# Side-chain preferences of a minibinder against UPF0235 protein ENX16_02505

A phenylalanine, the second of an adjacent pair on a helix, is the most distinctive residue of the site examined here. It belongs to the target, UPF0235 protein ENX16_02505 from a candidate division WOR-3 bacterium.

Target sequence: MRITVRVKPNSRAEGITGNPDGSLTISVKAPPVAGAANEAVVSLLARFFQVPKSSIRLVRGGRSRLKVFEVGS

Starting sequence of the 72-residue helical minibinder: DEHEEKELTKEVKRLYKKAKKKVKKLKGSKELRKRVEFYYWMFVNSKMSDKDRRFLLRAMKRLLEKVEKKSQ

The two are predicted to dock like this:
Amino acid sequence: MRITVRVKPNSRAEGITGNPDGSLTISVKAPPVAGAANEAVVSLLARFFQVPKSSIRLVRGGRSRLKVFEVGS
Amino acid sequence: DEHEEKELTKEVKRLYKKAKKKVKKLKGSKELRKRVEFYYWMFVNSKMSDKDRRFLLRAMKRLLEKVEKKSQ
């Protein structure tokens, strides 16, 4: 399942919110460094959907706050 | 197939109502409540293949199992 994610780094608390366009806004405590924020999002998605981290891939937008993840297979 | 989509929609709605009711009774269940609402929101507001819809259905079932364990 492909999910468009808008990442908010440096957040006080972790969170997931749905947007009207079908994308997610994901807040992470990690700093706005692509590797750290991406890893935090992967961990949150894995916990949220109850799937292994290995089933989650960043498909697009590695340096952008707007990203596409593949979740599950 | 529209018939299969309607059946999947009915099942997700049934599980959503069940999970929502059980999570409402759990103390400290704010995160679980948000997950229940969010899974349902995705199902309703996202264009999904049948494969993706079945993925969300399984996720809802797993969540319900966790909620039932915590209520015991």

Each mutant was made from the best design at that point, the current lead, and compared with it. All structures and outcomes were computational predictions, and none was tested by experiment. Every mutation was in the binder.

## 1. Arg62→Lys

Arg62 lay on helix 3, and its contacts were unknown because the starting design could not be placed reliably on the target. In this binder, Arg62→Lys did not appreciably alter predicted binding. The mutant's placement was also uncertain, so this exchange of positive side chains revealed little. The starting design remained the current lead.

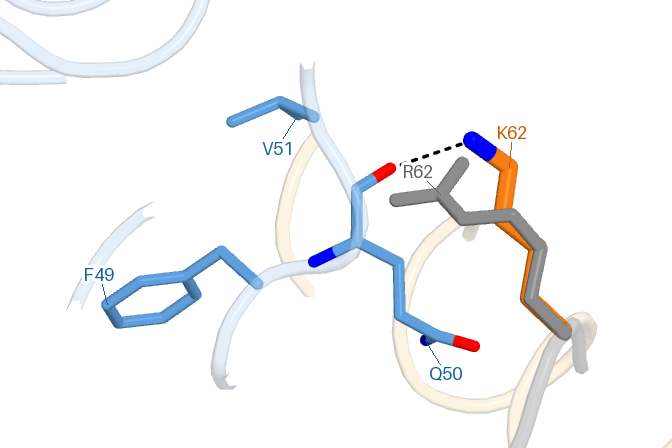
Arg62→Lys is shown with the old side chain in gray, the new one in orange, and target Phe49, Gln50 and Val51 in blue. Dashes in these pictures mark polar contacts in a single prediction; the discussion ignores those that don't recur across predictions.

## 2. Met48→Leu/Arg62→Val

This mutant put branched hydrocarbon side chains at binder Met48, in a loop, and at Arg62, neither of which had assignable contacts. In short, the pair was predicted to bind less well, and it was dropped. No dependable complex emerged, which left the decline unexplained and attributable to either mutation.

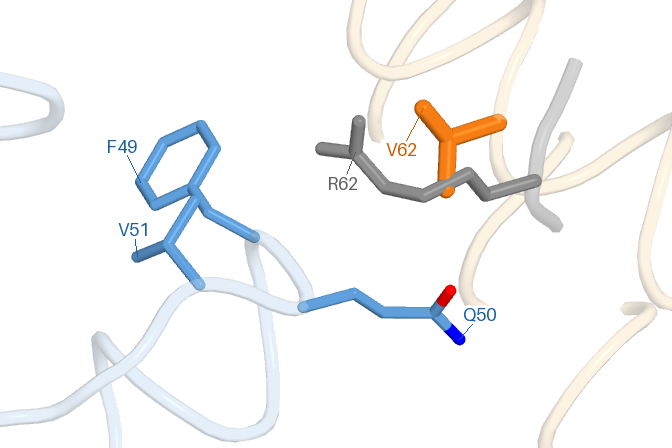
Arg62→Val is shown with target Phe49, Gln50 and Val51.

## 3. Met42→Ile/Ser46→Ile

Isoleucine replaced Met42 on helix 2 and Ser46 in the following loop, both still without known partners. According to the structural model, the pair greatly increased binding to the target, and this mutant became the current lead.

The binder now took a defined position, with Ile42 resting against target Met1 and Phe49, and Ile46 against target Ile3. Isoleucine is less flexible than methionine and far more hydrophobic than serine, so the pair probably offered a firmer, better-matched surface to this nonpolar patch. The gain could not be divided between the two mutations.

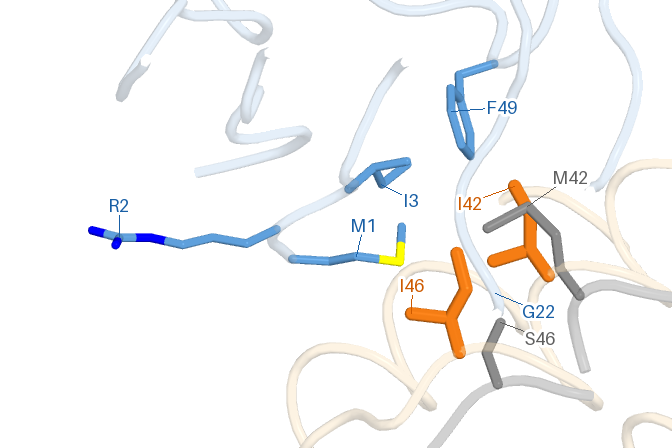
Met42→Ile/Ser46→Ile is shown with target Met1, Arg2, Ile3, Gly22 and Phe49.

## 4. Phe38→Ala

Phe38, on helix 2, lay against target Ile16, Leu24, Phe48 and Phe49. For the Phe38→Ala mutant, predicted affinity fell steeply relative to the current lead.

Alanine reached only target Phe48, and binder Glu31 lost its salt bridge to target Arg47. Binder Ile42 picked up target Leu24 and Phe48, and a backbone hydrogen bond linked binder Ala59 to target Gln50, but these did not compensate. A methyl group was probably too small to cover the hydrophobic surface between the target's strands and helix.

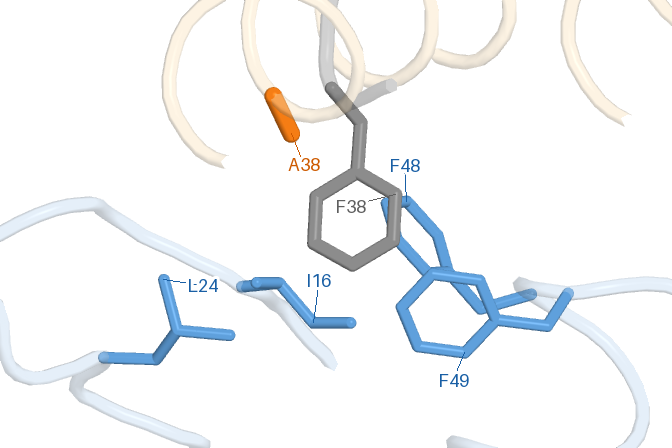
Phe38→Ala is shown with target Ile16, Leu24, Phe48 and Phe49.

## 5. Ala59→Val

Ala59, on helix 3, made no lasting contact with the target. When Ala59→Val was assessed, the binder was predicted to outperform the current lead, and the mutation was carried forward. Valine only grazed target Phe49. Its extra methyl groups may have extended the nonpolar face toward that ring, although so light a contact explained the gain only partly.

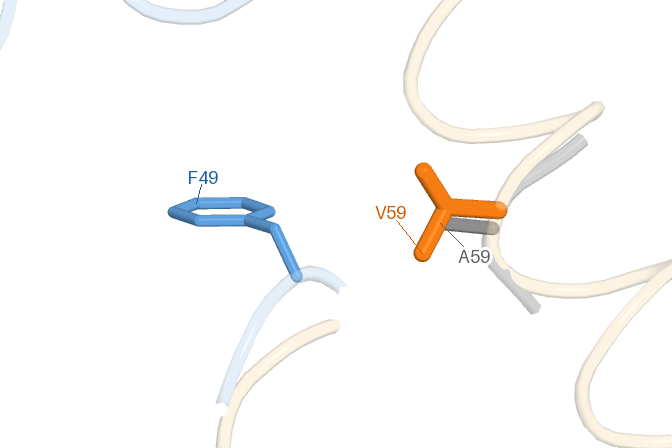
Ala59→Val is shown with target Phe49.

## 6. Arg62→Met

In the current lead, binder Arg62 brushed target Phe49, Gln50 and Val51. In this binder, Arg62→Met sharply reduced predicted binding.

Methionine settled against target Gln50, while packing was lost between binder Arg35 and that glutamine, and between binder Tyr39 and target Phe49. Position 62 may need a polar side chain suited to the solvent-exposed edge of the interface, with a hydrophobic one disturbing its neighbours.

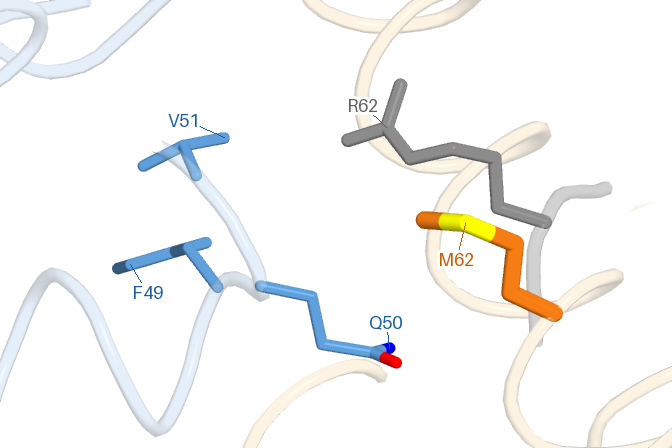
Arg62→Met is shown with target Phe49, Gln50 and Val51.

## 7. Asn45→Lys/Asp52→Glu

Asn45, on helix 2, lightly touched target Gly22, while Asp52, on helix 3, lay against target Met1 and hydrogen-bonded to its backbone. Put briefly, the double mutant was expected to bind far less well.

It could no longer be placed with confidence. Glutamate keeps the charge of aspartate but is one carbon longer, which might have spoiled the hydrogen bond. The new positive charge at position 45 could equally have been responsible.

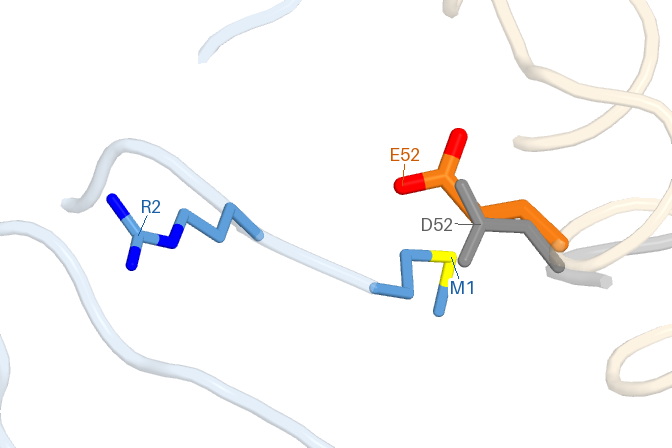
Asp52→Glu is shown with target Met1 and Arg2.

## 8. Phe38→Tyr/Asp52→Val

This mutant added a hydroxyl to the binder ring facing target Ile16, Leu24, Phe48 and Phe49, and removed the carboxylate beside target Met1. According to the model, these mutations greatly decreased binding.

No reliable arrangement was found for the complex. Burying a hydroxyl among nonpolar groups is costly, and a valine side chain cannot form hydrogen bonds, so either mutation offered a plausible cause.

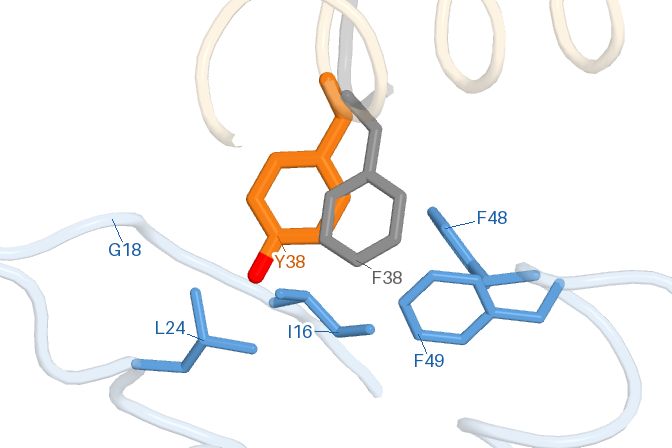
Phe38→Tyr, laid onto the earlier design's pose, is shown with target Ile16, Gly18, Leu24, Phe48 and Phe49.

## 9. Tyr39→Met/Arg62→Glu

Tyr39, on helix 2, contacted target Phe48 and Phe49 and hydrogen-bonded to the backbone of the former. Binder Arg62 skimmed target Phe49, Gln50 and Val51. For this double mutant, computed affinity stayed about level with the current lead, which was retained.

Met39 kept only the packing against target Phe49, and Glu62 hydrogen-bonded to target Gln50. Binder Leu56 gained contact with target Phe49, and binder Val59 and Leu63 with target Gln50, whereas binder Ile46 left target Ile3. Gains along helix 3 may have balanced the losses. A positive charge at position 62 seemed dispensable, at least alongside Met39.

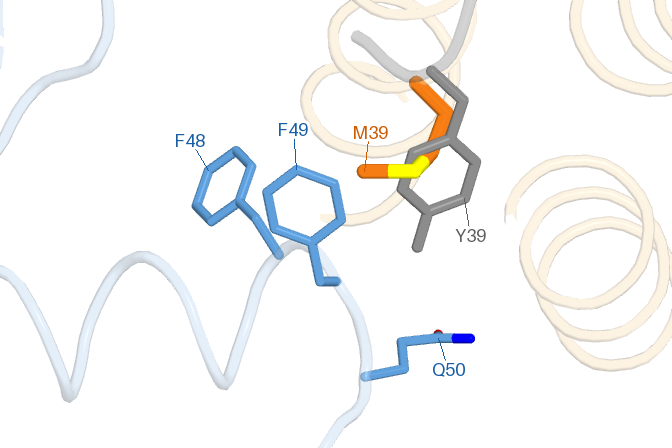
Tyr39→Met is shown with target Phe48, Phe49 and Gln50.

## 10. Ile42→Leu/Val59→Asn

Binder Ile42 rested on target Met1 and Phe49, and binder Val59 just reached the same phenylalanine. On assessment, the double mutant was predicted to underperform the current lead by a wide margin.

Leu42 retained target Phe49 but not Met1, Asn59 remained at the fringe of Phe49, and binder Lys34 gained contact with target Phe48. The loss could have reflected the different branching of leucine, a polar amide beside an aromatic ring, or both.

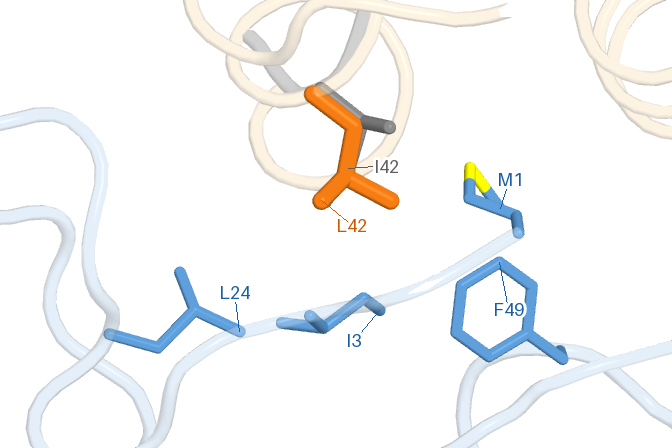
Ile42→Leu is shown with target Met1, Ile3, Leu24 and Phe49.

## 11. Glu31→Lys/Asn45→Gln

Both mutations lay on helix 2, where Glu31 had no persistent partner in the current lead and Asn45 made glancing contact with target Gly22. In this binder, the pair severely reduced modelled binding.

The complex became uncertain, leaving no contacts to interpret. Glu31 had paired with target Arg47 in an earlier design, so lysine might have been repelled there. However, both mutants that altered Asn45 fared badly, and that position could not be ruled out.

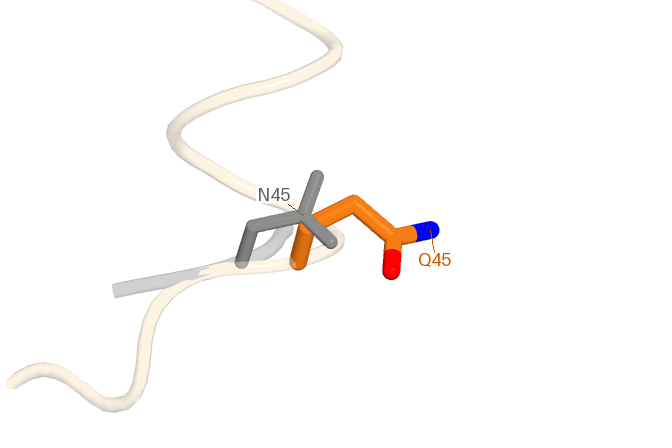
Asn45→Gln is shown with no target residue close enough to be drawn.

## 12. Phe38→Met

A flexible thioether chain replaced the binder ring that met target Ile16, Leu24, Phe48 and Phe49. In brief, the prediction for Phe38→Met was better binding, and this mutant became the current lead.

Met38 lay against target Thr17 and Phe48. Binder Tyr39 gained a hydrogen bond to target Gln50, binder Ile42 reached target Phe48, and binder Val59 now packed against target Phe49. Binder Arg35 and Tyr39 lost their packing with target Gln50 and Phe49, respectively. Methionine probably supplied the hydrophobic bulk that alanine lacked, while yielding more readily than a ring to let its neighbours settle.

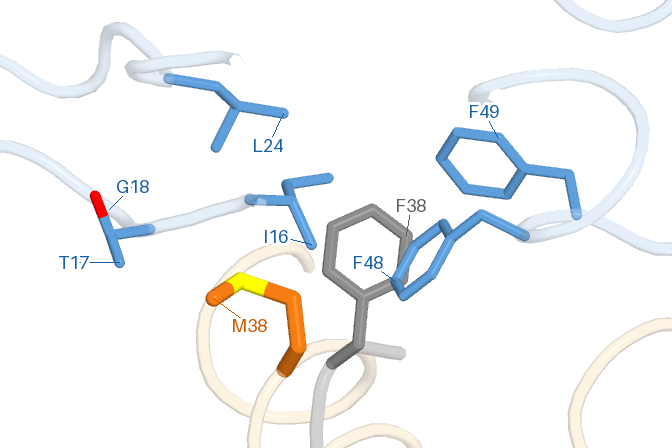
Phe38→Met is shown with target Ile16, Thr17, Gly18, Leu24, Phe48 and Phe49.

## 13. Phe43→Trp

Phe43, on helix 2, had no regular contact with the target. According to the structural model, Phe43→Trp left binding essentially unaffected, and it was not kept. Tryptophan likewise found no partner, although binder Ile42 lost contact with target Met1. The larger ring was presumably tolerated because it lay outside the interface.

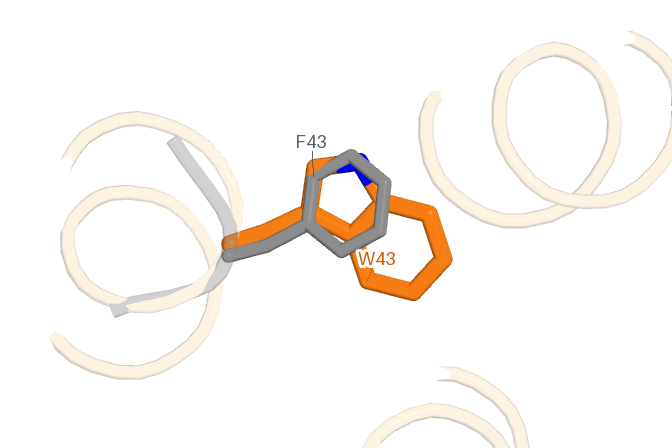
Phe43→Trp is shown with no target residue near enough to appear.

## 14. Lys51→Arg

Binder Lys51, on helix 3, did not consistently touch the target. For the Lys51→Arg mutant, predicted affinity stayed roughly level, and the current lead was unchanged. Arginine made marginal contact with target Gly72 and Ser73, at the end of the chain. With the charge conserved, this apparently added too little to matter.

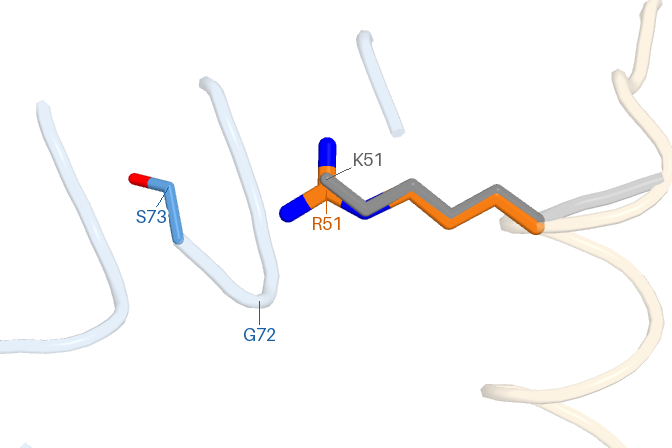
Lys51→Arg is shown with target Gly72 and Ser73.

## 15. Ile46→Tyr

Ile46, in the binder loop, sat against target Ile3. When Ile46→Tyr was assessed, the modelled binder underperformed the current lead.

Tyrosine kept target Ile3, reached Gly22 and hydrogen-bonded to the backbone of Thr4. However, binder Met48 lost its packing with target Met1, and binder Asp52 its hydrogen bond to that residue. The bulky ring may have shifted the loop away from the target's amino terminus, at a cost greater than the new contacts repaid.

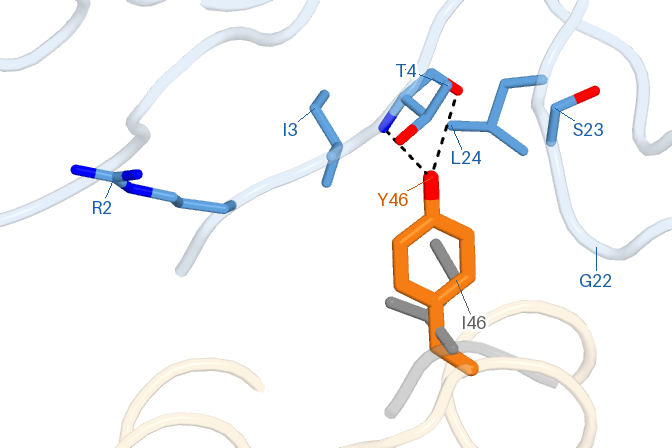
Ile46→Tyr is shown with target Arg2, Ile3, Thr4, Gly22, Ser23 and Leu24.

## 16. Phe55→Tyr

Phe55, on helix 3, nestled among target Met1, Phe49, Val51, Val71 and Gly72. In short, Phe55→Tyr was predicted to bind much more weakly.

Tyrosine retained only target Gly72. Binder Tyr39 also lost its hydrogen bond to target Gln50, and binder Ile42 parted from target Met1 and Phe48. This largely nonpolar pocket probably offered neither room nor a partner for the hydroxyl, displacing the ring and loosening the surrounding interface.

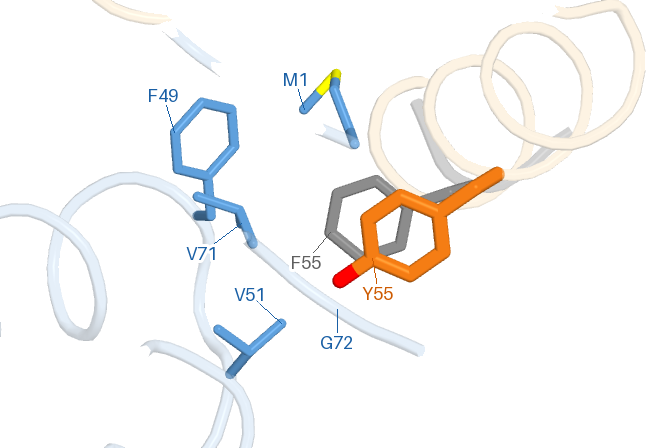
Phe55→Tyr is shown with target Met1, Phe49, Val51, Val71 and Gly72.

## The final design and the target's preferences

The best design overall was mutant 12, which carried Phe38→Met/Met42→Ile/Ser46→Ile/Ala59→Val. It had a confidently modelled interface and was predicted to bind far better than the starting design.

Final sequence: DEHEEKELTKEVKRLYKKAKKKVKKLKGSKELRKRVEMYYWIFVNIKMSDKDRRFLLRVMKRLLEKVEKKSQ

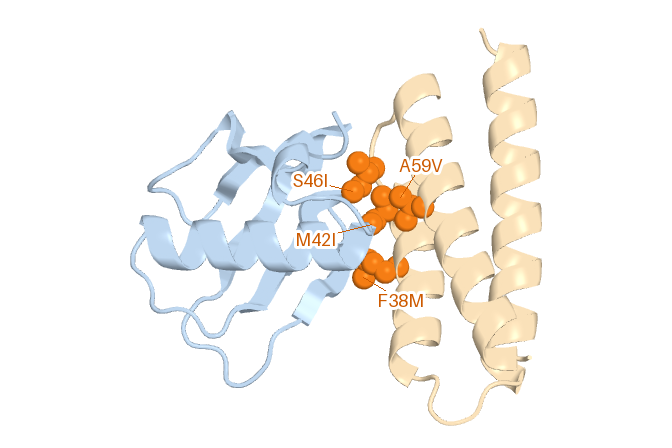
The final complex is shown with the target in pale blue, the binder in pale orange, and side chains that differ from the start as orange spheres.

The predictions favored a closely fitted hydrophobic face over target Met1, Ile3, Phe48 and Phe49. On the binder, this meant phenylalanine at position 55, a long, flexible nonpolar chain at 38, a small branched one at 59, and isoleucines at 42 and 46, which were introduced together. Binder Arg35, Trp41 and Met48 added packing, though none was mutated alone.

Around this core, the favored design held target Met1 through a hydrogen bond from binder Asp52, and target Gln50 through binder Tyr39 and Lys66. Position 62 appeared to suit a polar side chain, whereas positions 43 and 51 accepted conservative changes.

The predictions argued against alanine at 38, tyrosine at 46 or 55, and methionine at 62. Less certainly, because the evidence came from double mutants, they favored leaving binder Glu31, Ile42, Asn45 and Asp52 intact and keeping polar groups away from positions 38 and 59.